User: The target is uroporphyrinogen-III C-methyltransferase from Rhodobacterales.

Target sequence: MALFPTLSLFSAGDGPVRRKAMDLLRRIVEGKATPVQGGMGTIALVGTGPGAADLLTVRAVDRIRTAEVIFYDRLVDPEVLEYADARAEKVYVGKEVGAHAWPQERINAAIVAEALRGRRVVRLKSGDPGVFGRAGEELTAAAEHAIPVEMVPGVTAACAAASAMGQSLTERGVSDTLILTTAMGRAGDPLPDCARMSAPGTTTAFYMGVRQAGRIAQALQGRGLPQDAPITVAVEVSKPGQRVFRTDLGDMPDLIAREGITGCAILMVTWPEARVALTETPVAAMV

Starting minibinder: GEEEKRQIRQIIEMLNAALIYLQRRLRKALAEGKPEDAERIRQLRQNLANVMLAIIENEDELAQ

Here is the predicted structure of the unmutated complex.
């Protein structure tokens, strides 16, 4: 039975970090902080949708309003935070100019610590927490402490983009399969082949694909998608800076460069079933 | 610097492991019908969580 992750930490001597930490501990103990009465707090991983506050779910609004501490990054629109109680602590964990984003393990430790203090913790996740939001790490951390966790769904970017265009992601006889995929891999891993499942009959939504647009275009071409196949590039969907581009496979990488698109965009392609070519192909179904 | 940040993360990991251990001890006390022991363990867990949060919140100062 290992009480601590490594016994070498206790044998490391009197390093300055260790001494500062022990001094802080002593001040907390001697300050005689009154323990919070009552039980375990809670954690809600709350999907905030694509950005617009009116695309929050009613449940998301309720959890934000009752939160005692809210963790968020730069992907969360500031208007969303306006639902929070004025007394709620708001903790920014994202990247700032000249400062580091919080590593995931620091975020995990903080949400766990706040819940163990009996607080209602909300961790805001853009879109839906289960769609490329890394909710699994936060779920695992909470489960180790037997902390109740709720996941609150949100509108994911692909759905928001389709709605902004007034078009469906799927259509019988054209696209009966929706693929949500990411162009980003884990640090140190090869980039995923996110186009590998794209085929006639599919709509593929590429998350985090802007920096890999050329690679995505080449992969789709290699699979047989024509150079003139329609591609949608939806930038900052539901936000004031929203831009939606209808382009084709051949032009997509150049358009991204030309328009200065650097992030916060989803790339979408509908690859129609071959059988649709024997009749009129509905233009709305191809987007 | 970076070495100090690594040391801070190791301290947080140690505290997190201690909190997991206390959770197991709490469950044992409840299963054995020992509510006074369970309450002591809850108090200790809360105090240790306060310590962990304080270290997290002061990470930049501690890393100097």
């Amino acid at each position: 039975m290992a009480l601590f992750p490594t016994l070498s930490l206790f044998s490391a001597g009197d390093g300055p970090v260790r001494r500062k930490a022990m001094d802080l501990l002593r001040r907390i103990v001697e300050g005689k902080a009154t323990p919070v009465q009552g039980g375990m707090g809670t954690i809600a991983l709350v999907g905030t949708g694509p950005g617009a506050a009116d695309l929050l779910t009613v449940r998301a609004v309720d959890r934000i309003r009752t939160a005692e501490v809210i963790f968020y990054d730069r992907l969360v629109d500031p208007e969303v935070l306006e639902y929070a109680d004025a007394r709620a602590e708001k903790v920014y964990v994202g990247k700032e100019v000249g400062a580091h984003a919080w590593p995931q393990e620091r975020i995990n430790a903080a949400i766990v610590a706040e819940a163990l203090r009996g607080r209602r913790v909300v961790r805001l996740k853009s879109g839906d927490p289960g769609v490329f939001g890394r909710a699994g790490e936060e779920l695992t951390a909470a489960a180790e402490h037997a902390i109740p966790v709720e996941m609150v769904p949100g509108v994911t970017a692909a759905c928001a983009a389709a709605s902004a265009m007034g078009q469906s992601l799927t259509e019988r006889g054209v696209s009966d399969t929706l693929i949500l995929t990411t162009a980003m891999g884990r640090a140190g891993d090869p980039l995923p082949d996110c186009a590998r499942m794209s085929a006639p009959g599919t709509t593929t939504a590429f998350y985090m694909g802007v920096r890999q647009a050329g690679r995505i275009a080449q992969a789709l071409q290699g699979r047989g998608l024509p150079q003139d196949a329609p591609i949608t590039v939806a930038v900052e969907v539901s936000k004031p800076g929203q831009r939606v581009f209808r382009t084709d496979l051949g032009d997509m990488p150049d358009l991204i460069a030309r328009e200065g698109i650097t992030g916060c965009a989803i790339l979408m392609v509908t690859w129609p079933e071959a059988r649709v070519a024997l009749t009129e192909t509905p233009v709305a179904a191809m987007v | 610097g970076e070495e100090e940040k690594r040391q801070i993360r190791q301290i947080i990991e140690m505290l997190n492991a201690a909190l997991i251990y206390l959770q197991r001890r709490l469950r044992k006390a409840l299963a054995e019908g020992k509510p006074e022991d369970a309450e002591r363990i809850r108090q200790l867990r809360q105090n240790l969580a306060n310590v962990m949060l304080a270290i997290i919140e002061n990470e930049d100062e501690l890393a100097q």

All structures and effects here come from computer prediction, not from binding measurements.

What happens if the binder takes Q7E and L19F together?

Expert: Computed binding goes down sharply. In the starting design, Q7 and L19 lie on the binder's first helix, Q7 against the target's V17 and L19 against its L116 and H145. The mutant cannot be placed reliably on the target. A new charge or a bulkier ring could be responsible, but the pair doesn't separate them. The starting design remains the template.

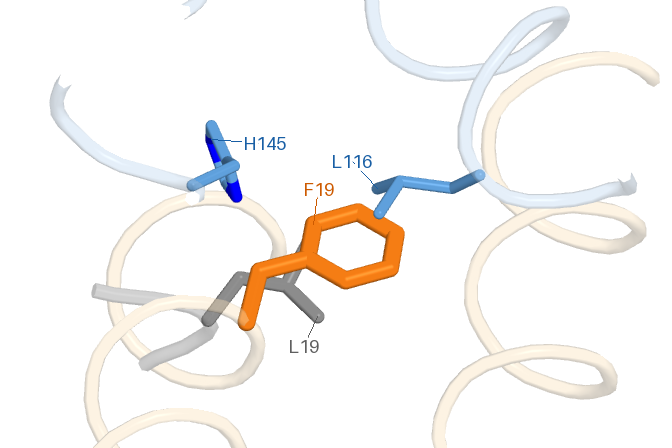
L19F near the target's L116 and H145, with the old side chain gray, the new one orange and target residues blue. These views use one predicted model apiece and draw its polar contacts as dashes; the text follows the consensus of the predictions, so the two can differ.

User: How about A49S with M52L?

Expert: This also sends computed binding far down. On the second helix, A49 grazes the target's A113 and L116, while M52 rests on A109 and A113. The mutant has no dependable bound position. That nonpolar patch may dislike serine's hydroxyl, leucine's branching or both, and neither mutation is kept.

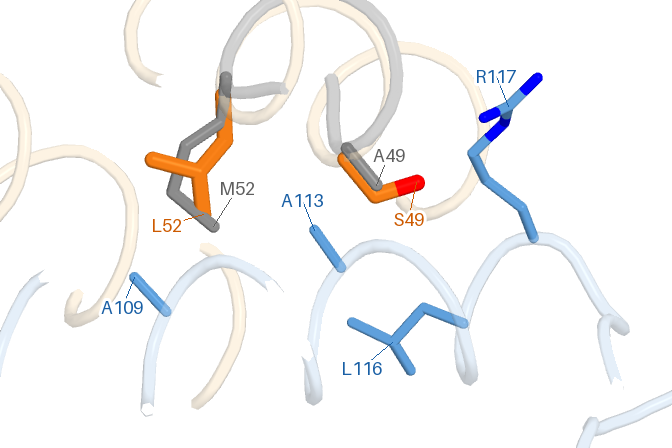
A49S and M52L with the target's A109, A113, L116 and R117.

User: What does N50D do?

Expert: Computed binding stays about level. N50, on the second helix, lies against the target's R117 and hydrogen-bonds to it, and aspartate forms a salt bridge instead. Trading one polar interaction for another seems to gain little, so the template keeps N50.

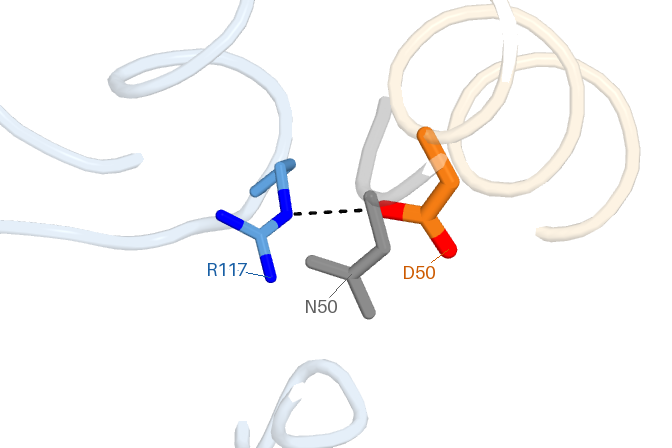
N50D beside the target's R117.

User: And I20N?

Expert: Computed binding goes down. I20 leans from the first helix onto the target's E144 and H145, and with asparagine the complex becomes uncertain. Although those partners are polar, their carbon chain and ring probably favor a nonpolar neighbor. I20 stays.

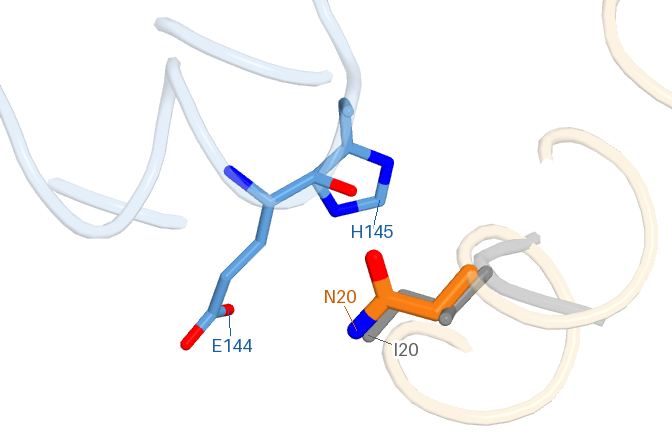
I20N with the target's E144 and H145.

User: What about N47Q?

Expert: There is no real change in computed binding. Neither amide holds a consistent contact with the target from this spot on the second helix, so the extra length apparently adds nothing. The template is unchanged.

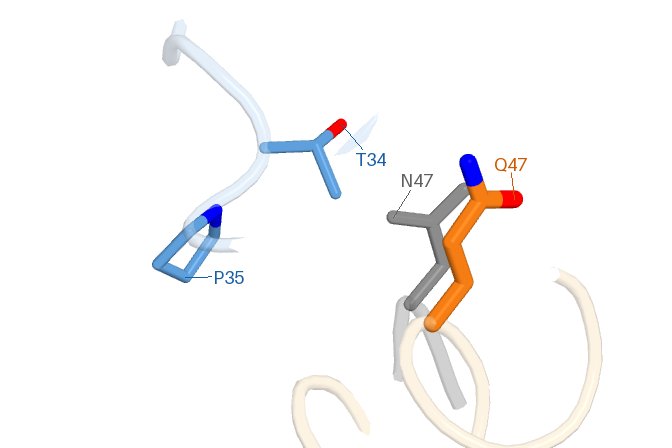
N47Q near the target's T34 and P35.

User: How does M14L fare?

Expert: Computed binding holds steady. M14, on the first helix, touches the target's F10, whereas leucine finds no lasting partner. The backbone hydrogen bond between the binder's Q64 and the target's K20 also disappears. Neither contact seems essential, but with nothing gained, M14 stays.

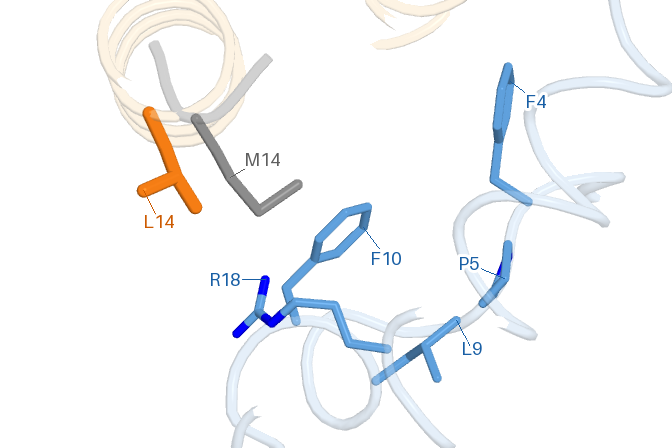
M14L with the target's F4, P5, L9, F10 and R18.

User: What if A17 becomes glycine, A17G?

Expert: Computed binding hardly moves. Neither residue engages the target consistently. Elsewhere on the first helix, I11 picks up the target's F10 while Q7 lets go of its V17. Glycine usually weakens a helix, though no cost shows here. The template keeps alanine.

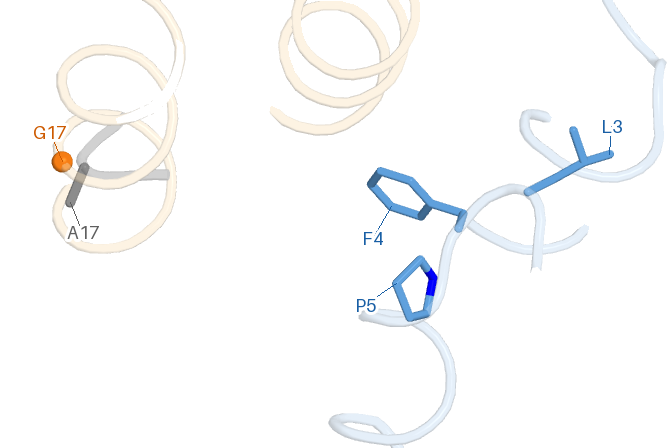
A17G near the target's L3, F4 and P5.

User: What comes of A54L?

Expert: It leaves computed binding about where it was. A54, on the second helix, sits against the target's L24, and leucine reaches I28 instead. This looks like an even exchange of nonpolar contacts, and it isn't carried forward.

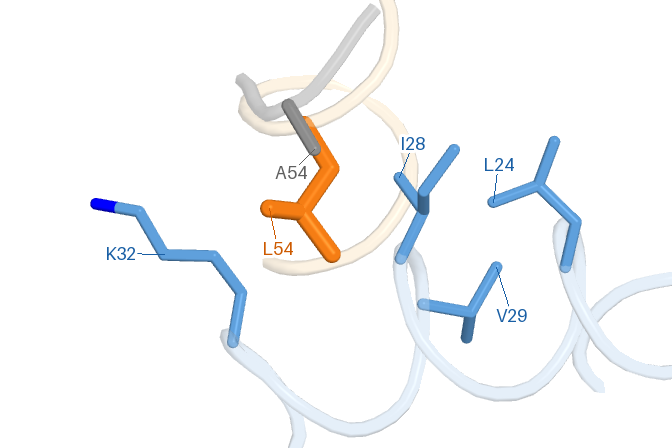
A54L with the target's L24, I28, V29 and K32.

User: And L19W?

Expert: Computed binding drops steeply. Leucine fits against the target's L116 and H145, but the tryptophan mutant has no trustworthy placement. The site probably lacks room for a large ring. That would also fit the result with L19F, although Q7E accompanied that mutation. L19 stays.

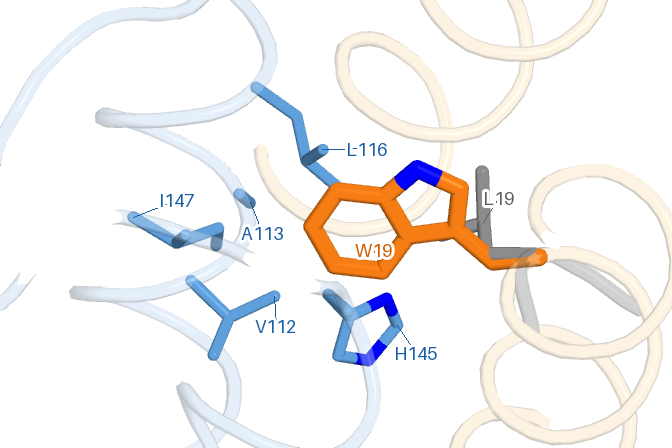
L19W laid onto the template's pose, with the target's V112, A113, L116, H145 and I147.

User: What is the effect of Q10L?

Expert: Computed binding is essentially unchanged. This first-helix position makes no regular contact as glutamine or as leucine, so the added nonpolar surface seems to go unused. The starting design is still the template.

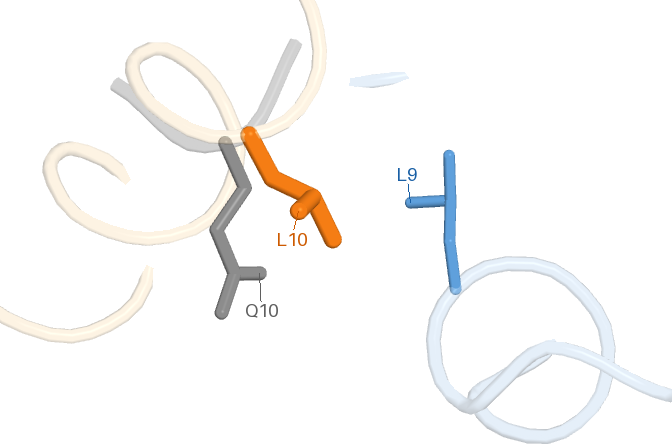
Q10L near the target's L9.

User: How about N58Y?

Expert: Computed binding goes up. N58, toward the end of the second helix, only brushes the target's L24. Tyrosine lies against P16 and V17, which offer nonpolar surface suited to a ring.

The binder also settles differently. Its N47 now meets the target's I28, its V51 meets L24, and its R45 leaves L116 and hydrogen-bonds to the backbone of H145. The binder's E4 and Q7 lose the target's V17. The gain may come from both the ring and the repositioning, and this mutant becomes the template.

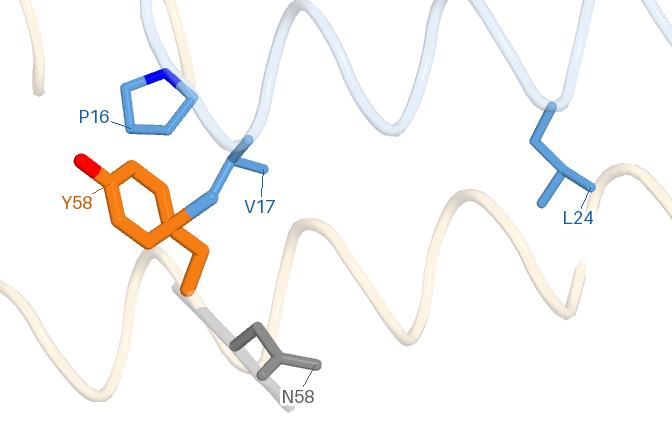
N58Y with the target's P16, V17 and L24.

User: What does L15Q do on that template?

Expert: It brings computed binding down. Neither residue at this first-helix position has a persistent target contact, so the cause looks indirect. The binder's R45 loses its hydrogen bond to the target's H145 and returns to L116, while A49 loses L116 and Y58 loses P16. New contacts from the binder's E4 to V17 and I11 to F10 evidently don't compensate. Leucine may help support the binder's own helices, and it stays.

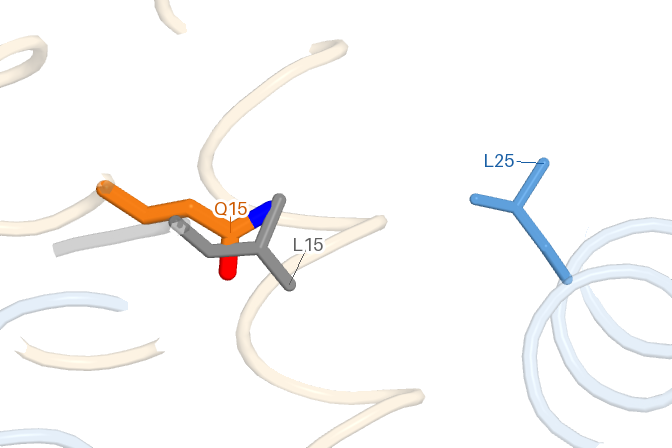
L15Q near the target's L25.

User: And N50I?

Expert: Up goes computed binding. In this template N50 only skims the target's L24, V36 and R117, whereas isoleucine rests against R117. The binder's V51 also regains the target's L25 and its E4 regains V17, though Y58 gives up P16. Since aspartate's salt bridge brought no gain on the earlier template, covering the arginine's carbon chain may be worth more than pairing with its charge. N50I joins the template.

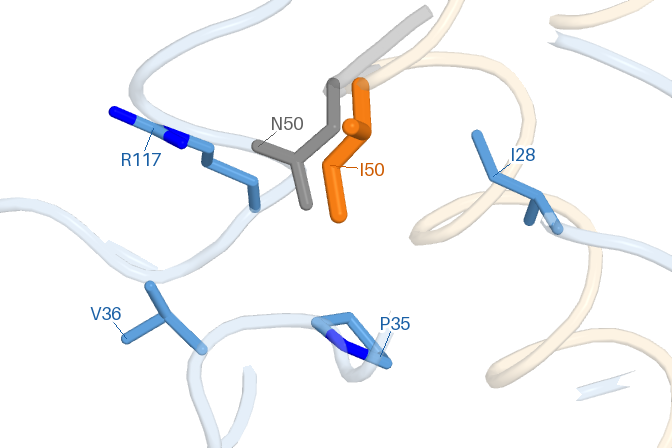
N50I with the target's I28, P35, V36 and R117.

User: What about I8V together with Q46R?

Expert: Computed binding goes up with this pair. On the first helix, valine keeps isoleucine's contact with the target's V17. On the second, Q46 has only glancing contact with the target's V36, G39, L116 and R117, while arginine lies against V36, plausibly using its long carbon chain. The binder's R9 also comes to rest on the target's E105. Neither mutation can be credited alone, and both enter the template.

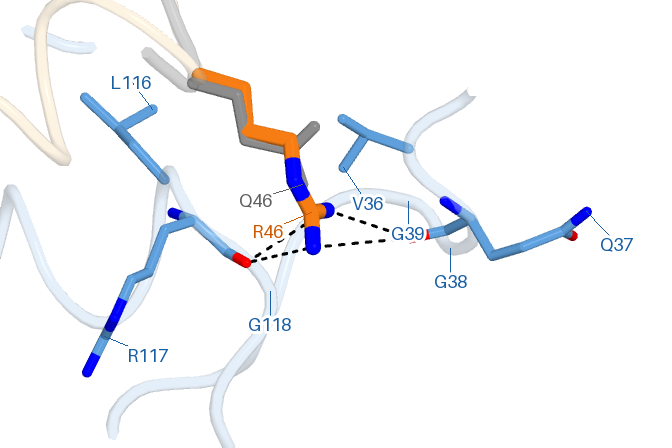
Q46R with the target's V36, Q37, G38, G39, L116, R117 and G118.

User: How does Q23V turn out?

Expert: Computed binding is much the same. Valine touches the target's H145 and A146 from the first helix just as glutamine does, so the amide seems unnecessary. Elsewhere, the binder's E4, R9 and V51 lose packing against the target's V17, E105 and I28, respectively, at no clear cost. The template keeps Q23.

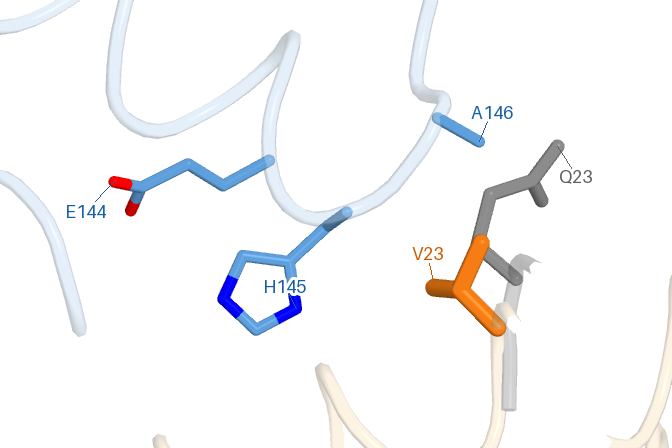
Q23V with the target's E144, H145 and A146.

User: What happens with R9K and A54G?

Expert: Together they take computed binding down. R9 lies against the target's E105 and forms a salt bridge with it, but lysine holds no stable contact despite its matching charge. Glycine retains only a trace of A54's contact with the target's L24. The binder's V51 also loses I28, while its Q7 gains V17. The lost salt bridge, thinner packing or a looser helix could each contribute. Both mutations are dropped.

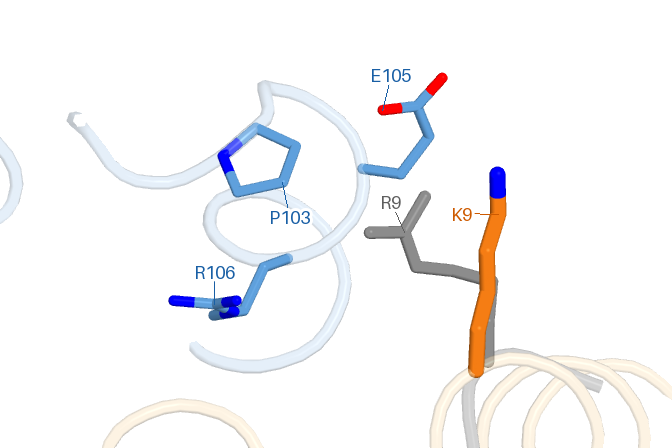
R9K with the target's P103, E105 and R106.

User: And M52F?

Expert: Computed binding goes down by a wide margin. M52 touches the target's A109, and phenylalanine touches both A109 and A113, but the binder moves. Its V8, R9 and I11 lose the target's V17, E105 and F10, respectively, and its E57 ends up near the like-charged E89. The rigid ring probably fits only by displacing the binder, so M52 stays.

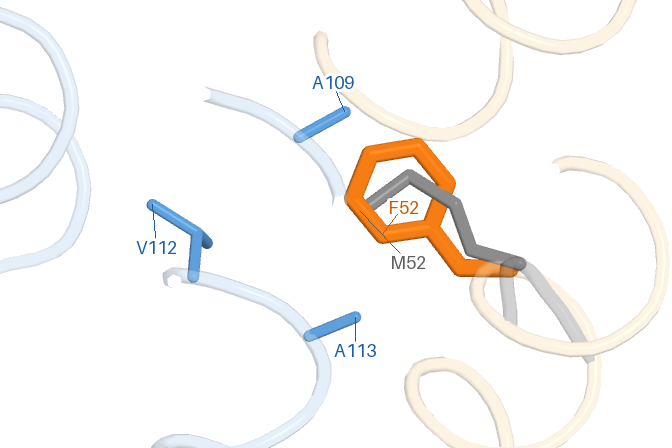
M52F with the target's A109, V112 and A113, the old binder laid onto the new pose.

User: Which design comes out best overall?

Expert: The template carrying I8V, Q46R, N50I and N58Y. Its computed binding is far above that of the starting design, and its interface is predicted with confidence.

Final sequence: GEEEKRQVRQIIEMLNAALIYLQRRLRKALAEGKPEDAERIRQLRRNLAIVMLAIIEYEDELAQ

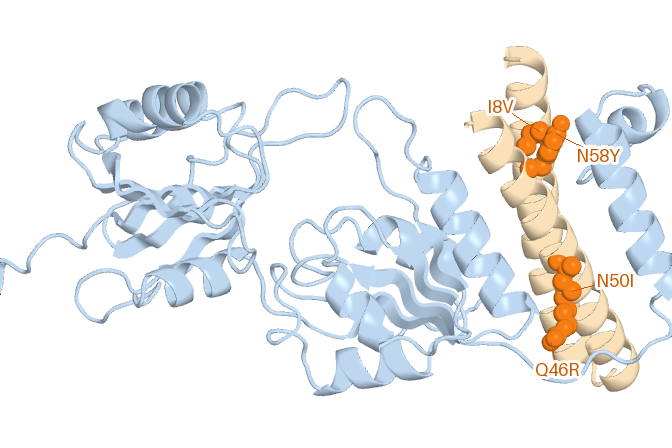
The whole final complex, with the target pale blue, the binder pale orange and side chains that differ from the start as orange spheres.

User: What does this target want from a binder?

Expert: The predictions favor a nonpolar second-helix face. The binder's A49, M52, L53 and I56 cover the target helix around A109, A110 and A113, while V51, A54 and I55 meet the target's A21, L24, L25 and I28. Flexible methionine appears to suit position 52. Isoleucine is favored at 50, against the target's R117, and tyrosine at 58, which ends up against V17 and K20.

On the first helix, the predictions favor leucine at 19 and isoleucine at 20, both by the target's H145, and leucine at 15 despite its lack of direct contact. V8 by the target's V17 and R46 by its V36 are supported only as a pair.

Polar contacts complete the modelled interface, though their individual worth is untested. The binder's N16 and R45 hydrogen-bond to the target's H145. Salt bridges join the binder's R9 to E105, its E59 and D60 to R106, and its E61 to K20.

The predictions argue against large rings at 19 and 52, polar amides at 15 and 20, and the pairs Q7E with L19F, A49S with M52L, and R9K with A54G. The single mutations at 10, 14, 17, 23 and 47, and leucine at 54, make little computed difference. Added bulk seems to pay where it reaches available surface, as at 58, and to cost where the binder already fits closely.